# Redesigning a three-helix minibinder against a Clostridiaceae glycoside hydrolase-like protein

Target, a mannosylglycerate hydrolase MGH1-like glycoside hydrolase domain-containing protein (possibly one domain of it): MYDIKTGYYYDLQINQDKYKLLVNRGKGTEGFIPLWANISTKEQAKAVRDNVMDENKFNTFMPIPTVSKDNPKYDPNRYWRGPVWLDQALFLIEGLRNYGYYEDAKLIAYKLFNNAKGLTGSDPIRENYNPETGEGLHATNFSWSAVAYYLIYTEVL
Starting binder, 67 residues: NKKKIVKKLFRTVKKSAEEKSDDDDDDDDDSELLLAARILENGETKVGKMILRRLLFRHFVSRFFFS

A model of the two together, with the target as the first chain:
């Protein structure tokens, strides 16, 4: 759900009769989904794009950390708190393209491919990657990262 | 090139499947991913991509909302 004050999308917590927009959790990759689904306004998409392309938020060395670099829970090595998932990056890239941000999408894709250690070579494709170093993390031979890699390569580059 | 990337996709899925074969719960995702990779190797790029995108979306929804 979109928050005008921060210019971003957040999860909505529903407890019986109460709704709470979880802005205090900070920004995460869930905020890209409305762009990917093509349900955002042009103004909302621009606000999200500005967060994506900010080097202190999602435009890290290995871009699109699971949470923004300025998120209080950001940790480049811990599951769901920083490590980059190529499938989530794909959804963002498609979201940017849905709203005409083709050069931004291309920049992110080049950074992913240039900065993910071992991704384009003979090394096993990893589950996720460190947003600060590009080092592969956790599982090796991760099928969903390979699918995302193929789709990003053939659709964007 | 595209052929090299399709081969890496196929090998990754195959190795991933080999790591999971401990019980009768065959991973339907692995079978479907291997099929899609074969379709891509045969030159049916549009069909193969559609299958990959569908499987990836299904996996993403499952991970995000149900796991």
């Amino acid at each position: 759900m979109y928050d005008i004050k921060t210019g971003y999308y957040y999860d909505l917590q529903i407890n019986q009769d109460k709704y709470k927009l979880l802005v205090n959790r900070g920004k995460g990759t869930e905020g890209f989904i409305p762009l990917w689904a093509n349900i955002s306004t042009k103004e909302q998409a621009k606000a999200v794009r500005d967060n994506v392309m900010d080097e202190n938020k999602f435009n890290t060395f290995m871009p699109i950390p699971t949470v923004s670099k300025d998120n209080p829970k950001y940790d480049p090595n811990r599951y769901w708190r920083g490590p980059v998932w190529l499938d989530q990056a794909l959804f963002l890239i498609e979201g940017l393209r849905n709203y005409g941000y083709y050069e931004d999408a291309k920049l992110i894709a080049y950074k992913l491919f240039n900065n993910a250690k071992g991704l384009t070579g003979s090394d096993p494709i990893r589950e996720n990657y460190n947003p600060e170093t590009g080092e592969g993390l956790h599982a090796t031979n991760f099928s969903w990262s390979a699918v995302a890699y193929y789709l990003i390569y053939t659709e964007v580059l | 090139n595209k052929k090299k990337i399709v081969k890496k996709l196929f090998r990754t899925v195959k190795k991933s499947a080999e790591e999971k074969s401990d019980d009768d719960d065959d991973d339907d995702d692995d079978s479907e991913l291997l099929l899609a990779a074969r379709i891509l190797e045969n030159g049916e790029t549009k069909v193969g991509k559609m299958i990959l995108r569908r499987l990836l979306f299904r996996h993403f929804v499952s991970r995000f909302f149900f796991s």

The target site is a mostly greasy, aromatic surface with charged and polar edges. W144, V147, Y150 and F91 lie near its middle. E94 and E155 supply negative charge, and the loop from G118 to I125 exposes backbone groups. In the starting model, binder helices 1 and 3 made most of the contacts, while helix 2 added a few around the target's W144.

Every structure and every effect on binding described here was computed by a prediction model, not measured. Each candidate was compared with the current lead, the best design up to that point. Substitutions were made in groups, so an outcome belongs to the group unless stated otherwise.

## I5->L/E19->D/R53->L

This candidate scored far below the current lead, which was kept. In the lead, helix 1's I5 packed against the target's Y149, Y150 and Y153, and E19 sat at the edge near T140 and N141. On helix 3, R53 formed salt bridges with the target's E94 and E155. The model gave no reliable placement for the new version. Losing R53's positive charge opposite two acids is a plausible contributor.

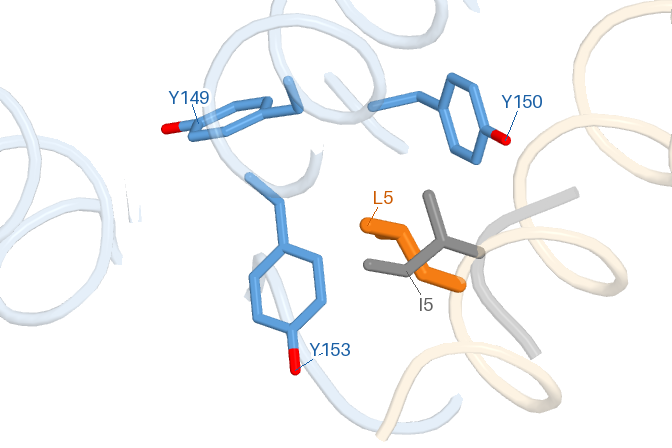
Close-up of I5->L, with the old side chain in gray, the new one in orange and the target's Y149, Y150 and Y153 in blue. In every panel, a dashed line is a polar contact in that particular model; the text goes by what most predictions agree on, which may be fewer bonds.

## L9->K/R53->K/H59->F

The predicted effect was strongly negative, and the lead stayed as it was. Binder L9 had packed on the target's A146 and V147, R53 had bridged E94 and E155, and H59 had both hydrogen-bonded to and packed on W144. Again the binder could not be placed with confidence. R53->K kept the positive charge, so the likelier problem is L9->K, which put a charge against two small hydrophobic residues.

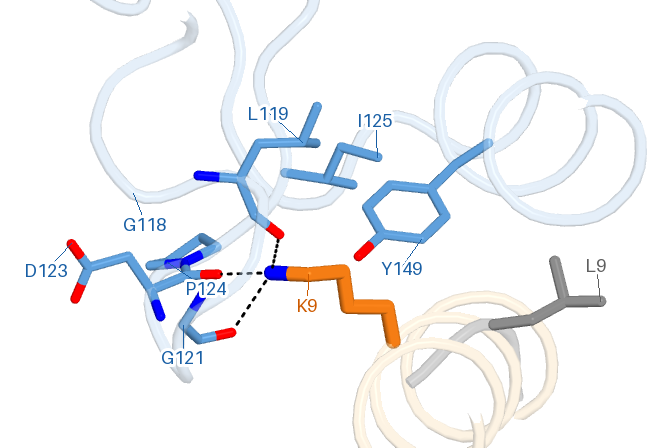
Close-up of L9->K, with the target's G118, L119, G121, D123, P124, I125 and Y149.

## I5->A/H59->Y

This pair was a better predicted binder and became the current lead. On helix 1, A5 still touched the target's Y150 and Y153 but gave up Y149, which the neighboring K8 now packed against. On helix 3, Y59 lost the hydrogen bond to W144 yet kept packing on it. An aromatic ring against the target's tryptophan may suit this spot, though the pair does not show which substitution helped.

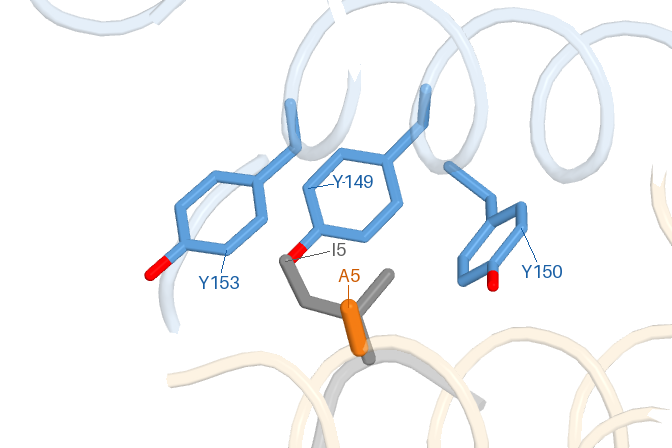
Close-up of I5->A, with the target's Y149, Y150 and Y153.

## N1->L/K8->N/S16->M

This candidate scored far below the lead and was dropped. N1 had used its own backbone to hydrogen-bond to the target's Y153. K8's side chain had reached the backbone of L119 and G121, and S16 had hydrogen-bonded to S143 and to the backbone of N141. No dependable pose came back. Asparagine is shorter than lysine and uncharged, so it may have been unable to replace K8's reach into the loop.

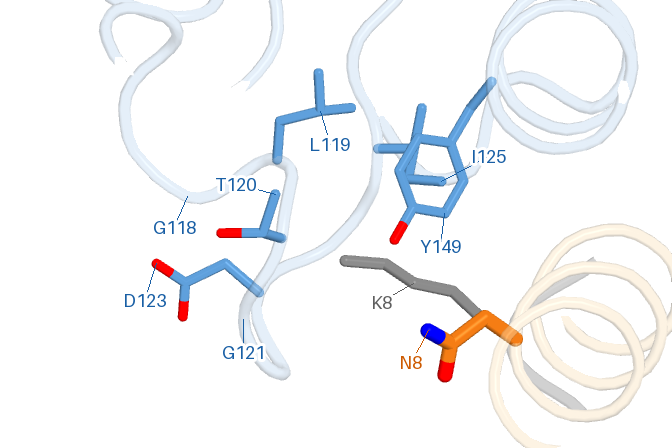
Close-up of K8->N, with the target's G118, L119, T120, G121, D123, I125 and Y149.

## T12->V/S16->G/L35->K

The result was level with the lead, which was retained. V12 kept its contacts with the target's N141 and A146 and added I125. G16 gave up both of serine's hydrogen bonds, and residue 35 on helix 2 had no steady contact before or after. Elsewhere, E19 gained a hydrogen bond to T140. The small gains may have offset the lost hydrogen bonds.

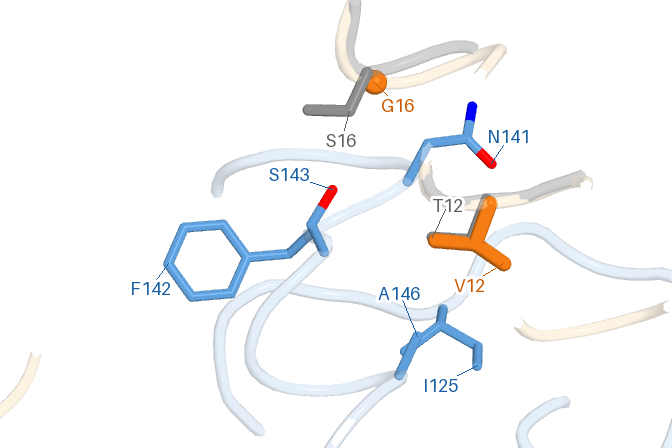
Close-up of T12->V and S16->G, with the target's I125, N141, F142, S143 and A146.

## L33->A/F60->Y

This was a poorer predicted binder, so the lead did not change. On helix 2, L33 had packed on the target's W144, and A33 made no steady contact at all. On helix 3, Y60 still packed on I33 and F91, just as F60 had. Elsewhere, S16 lost its hydrogen bond to the backbone of N141. The clearest loss at a substituted position is at 33, where alanine was probably too small to reach the tryptophan.

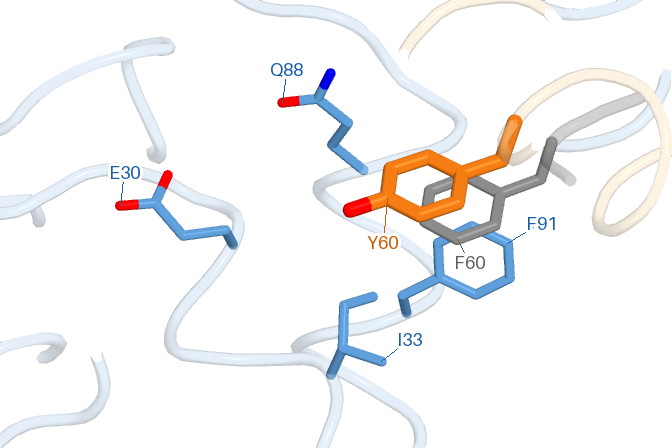
Close-up of F60->Y, with the target's E30, I33, Q88 and F91.

## D29->N/K49->R/Y59->F

The predicted effect was negative, and the lead held. N29 still packed on the target's W144. R49 kept its salt bridge with E155 and its hydrogen bond to T154 but lost contact with Y150. F59 packed on W144 and also reached F142, while the unchanged L56 swapped F91 for A148. With most contacts preserved, the modelled interface offers no clear reason for the drop.

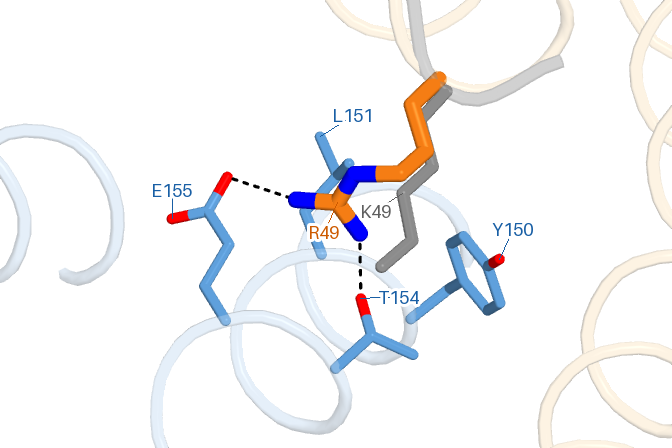
Close-up of K49->R, with the target's Y150, L151, T154 and E155.

## V6->L/K7->R/K8->R

This candidate scored above the lead and replaced it. All three positions are on helix 1. L6 packed on the target's Y150 as V6 had, and residue 7 touched nothing steadily in either version. R8 hydrogen-bonded to the backbone of G118, L119, G121 and D123, where K8 had reached only L119 and G121. Arginine's larger, more polar head group probably suited this loop.

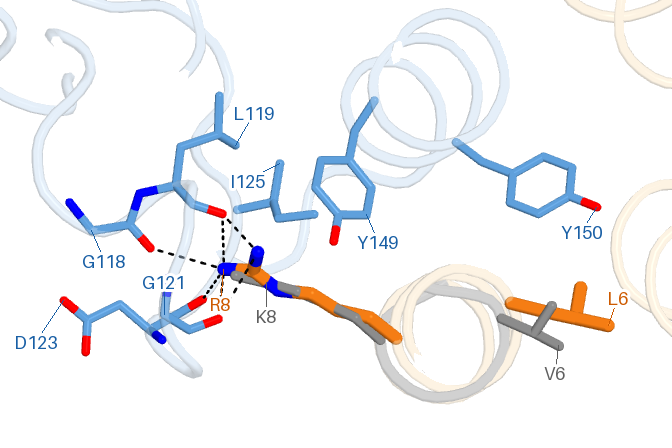
Close-up of K8->R and V6->L, with the target's G118, L119, G121, D123, I125, Y149 and Y150.

## A5->M/T12->Q/F60->H

This was a poorer predicted binder, and the lead was kept. M5 packed on the same three target tyrosines as A5. Q12 gained hydrogen bonds to N141 and to the backbone of I125, but stopped packing on F142. H60 hydrogen-bonded to Q88 and still met F91, but lost I33. A more polar ring may fit less well beside those hydrophobic residues, and the new hydrogen bonds did not make up the difference.

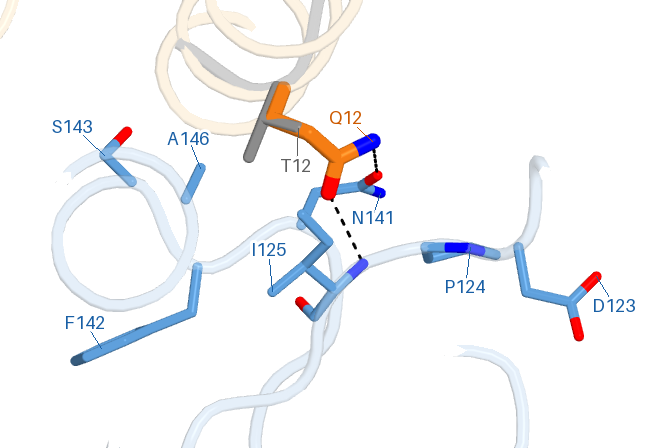
Close-up of T12->Q, with the target's D123, P124, I125, N141, F142, S143 and A146.

## S16->I/F60->K

The pair scored far below the lead, which stayed in place. S16 had hydrogen-bonded to the target's S143, and F60 had packed on I33, Q88 and F91. The model could not settle on a binding pose for the variant. Placing lysine's charge against I33 and F91 was probably unfavorable, but S16->I may have contributed too.

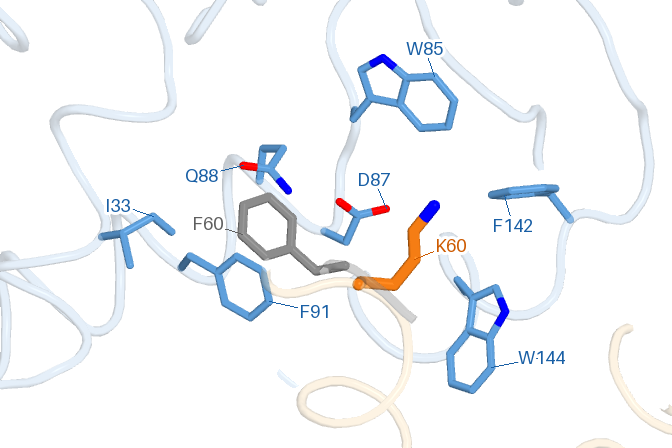
Close-up of F60->K, with the target's I33, W85, D87, Q88, F91, F142 and W144.

## R8->Q/F60->L

The predicted effect was negative, so the lead remained. Q8 kept a hydrogen bond to the backbone of the target's L119 and gained one to Y149, but lost those to G118, G121 and D123. L60 still packed on F91 and picked up D87, while losing I33 and Q88. Glutamine is shorter than arginine and neutral, which may explain its weaker hold on the loop.

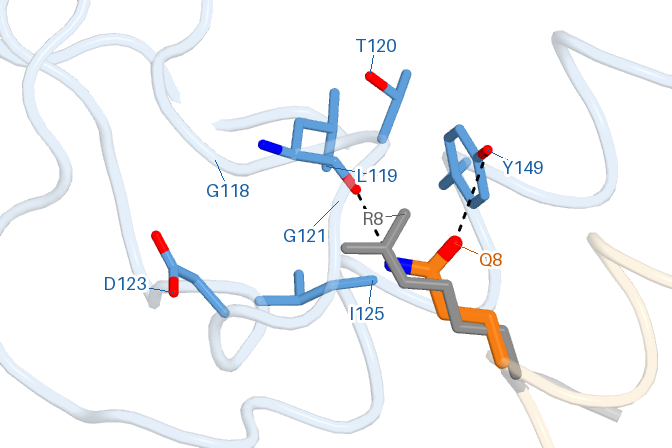
Close-up of R8->Q, with the target's G118, L119, T120, G121, D123, I125 and Y149.

## K2->T/L52->N/F64->V

This candidate scored far below the lead and was not carried forward. K2 had packed on the target's T154, L52 on V147, Y150 and L151, and F64 had no steady contact. The variant's position on the target was unresolved. The polar asparagine in place of L52, amid hydrophobic neighbors, is the most likely trouble.

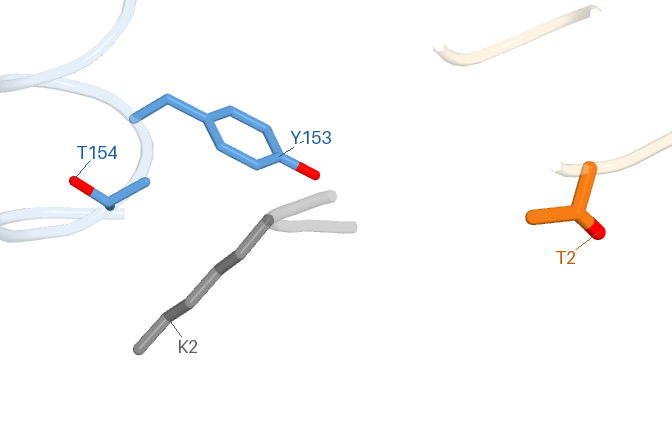
Close-up of K2->T laid onto the earlier design's pose, with the target's Y153 and T154.

## K15->I/R63->V/F64->H

This group came out even with the lead, which was retained. I15 packed on the target's N141 just as K15 had. On helix 3, residue 63 moved from W85 to W80, and H64 packed on W80 and Q88 and hydrogen-bonded to Q88. Elsewhere, T12 lost F142 and E19 lost its hydrogen bond to N141. Those losses may have canceled what H64 gained.

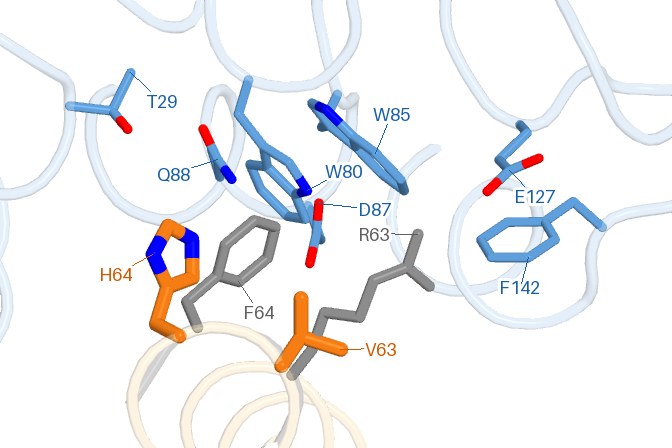
Close-up of F64->H and R63->V, with the target's T29, W80, W85, D87, Q88, E127 and F142.

## T45->I/V47->K/F64->H

This candidate was a better predicted binder and became the current lead. Residues 45 and 47, near the start of helix 3, made no steady target contact before or after. H64 formed a hydrogen bond to the target's D11, and F57 newly packed on F91. A polar histidine near an acid is a sensible match, but any contribution from the two non-contacting substitutions cannot be separated out.

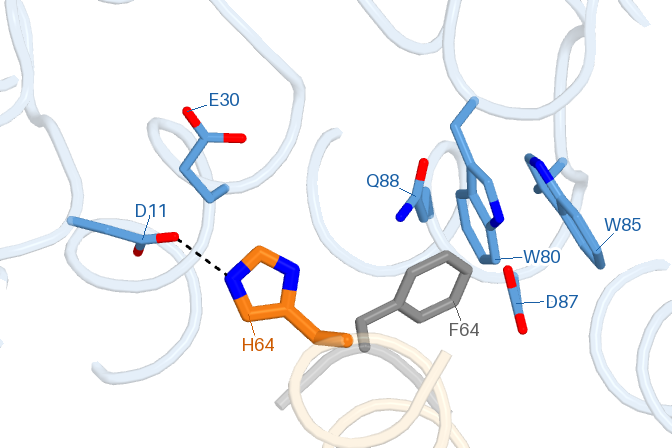
Close-up of F64->H, with the target's D11, E30, W80, W85, D87 and Q88.

## L52->Q/L56->I/Y59->F

The predicted effect was strongly negative, and the lead survived. All three residues line helix 3. L52 had packed on the target's V147, Y150 and L151, L56 on D87, F91, W144 and V147, and Y59 on F142 and W144. The model returned no convincing complex. As with asparagine earlier, a polar side chain at position 52 probably sat poorly against this hydrophobic surface.

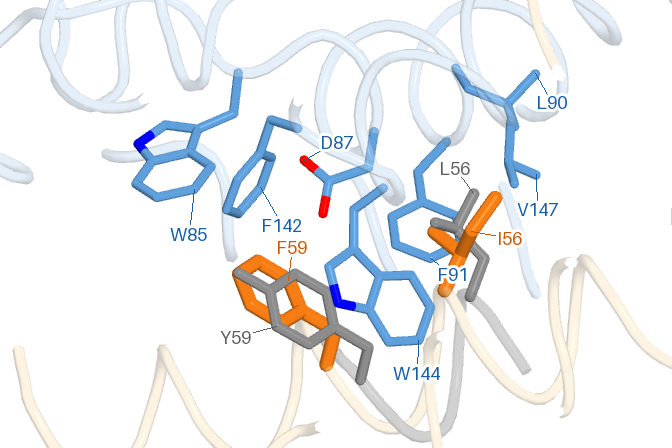
Close-up of L56->I and Y59->F, with the target's W85, D87, L90, F91, F142, W144 and V147.

## V13->L/E19->Q/S62->R

This candidate scored above the lead and took its place. L13 packed on the target's S143, which V13 had hardly met. Q19 hydrogen-bonded to N141 and to the backbone of T140, while R62 came only marginally close to W144. S16 lost its hydrogen bond to S143, and A5 and T12 each lost a contact. The neutral amide of Q19 may pair better than a carboxylate with this polar edge.

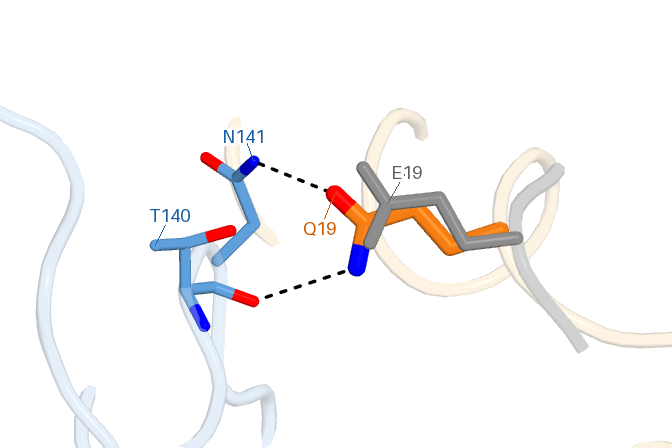
Close-up of E19->Q, with the target's T140 and N141.

## K15->H/L33->F/F57->R

This candidate scored far below the lead, which was kept. Here the pose was still well defined. H15 kept N141, F33 kept W144 and V147 and added S143, and R57 kept W36 and F91 and added a salt bridge with E94. Q19 lost both hydrogen bonds, and D29 lost W144. These losses seem too modest to explain so large a drop.

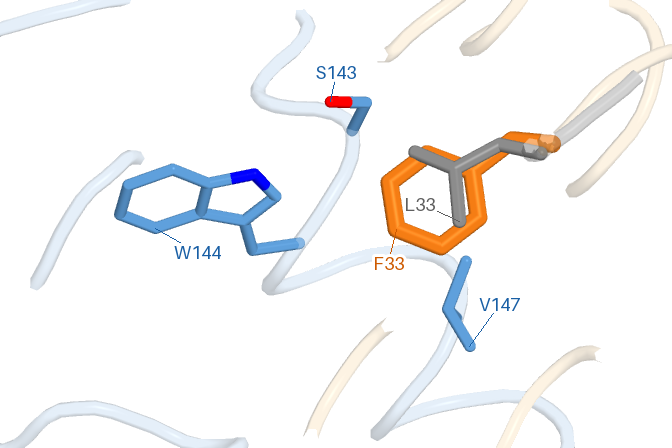
Close-up of L33->F, with the target's S143, W144 and V147.

## N1->S/K15->I

The pair was on a par with the lead, which was not replaced. S1 kept the backbone hydrogen bond to the target's Y153, and I15 still packed on N141. Q19 lost its hydrogen bonds, while A5 regained Y149. Because residue 1 bonds through its backbone, its side chain may matter little here.

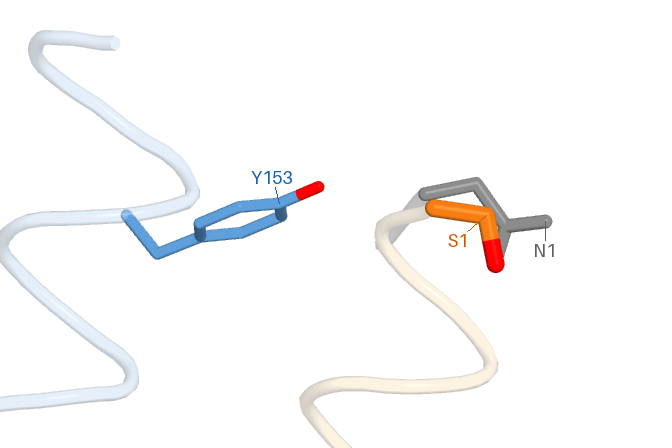
Close-up of N1->S, with the target's Y153.

## The best design

The overall best was the lead set by V13->L/E19->Q/S62->R, which also carried the substitutions from the three earlier improvements. It scored far above the starting design, with a confidently predicted interface.

Best binder: NKKKALRRLFRTLKKSAEQKSDDDDDDDDDSELLLAARILENGEIKKGKMILRRLLFRYFVRRHFFS

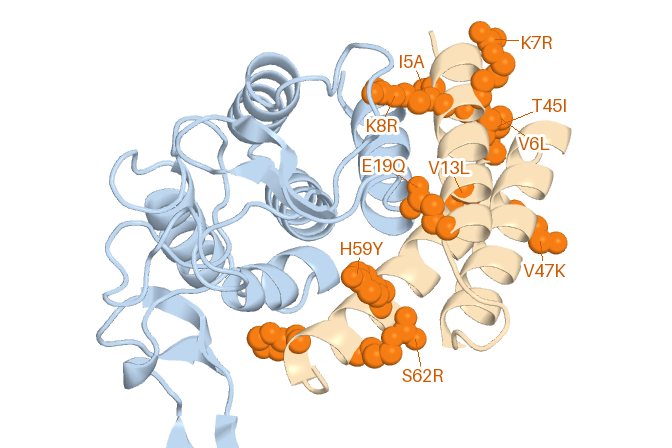
The whole final complex, with the target in pale blue, the binder in pale orange and the side chains that differ from the start as orange spheres.

## What this target wants from a binder

The predictions favor a hydrophobic core on the binder, with L9, L33, L52, L56 and F60 facing the target's I33, F91, W144, V147 and Y150. Polar or charged replacements at 9 and 52 appeared only in candidates that fell far behind. At 60, tyrosine, histidine, leucine and lysine all came with lower scores, so phenylalanine is the safest choice. At 33, both alanine and phenylalanine accompanied losses, which favors leucine.

Around that core, the predictions favor a long, positively charged side chain at 8 for the G118–D123 loop, with arginine ahead of lysine and both asparagine and glutamine in poorer candidates. Arginine at 53 suits E94 and E155, while tyrosine at 59 suits W144. Glutamine at 19 and histidine at 64 look promising at the polar edges, though histidine was only neutral in one of its two groups. Alanine at 5 was part of an improvement, and the larger leucine and methionine were not.

Positions 1 and 15 look more tolerant, since serine at 1 and isoleucine at 15 left the score level. The main things to avoid are polar groups facing the hydrophobic core and the loss of positive charge opposite the acids. Because no substitution was tested alone, these remain predicted preferences, not established rules.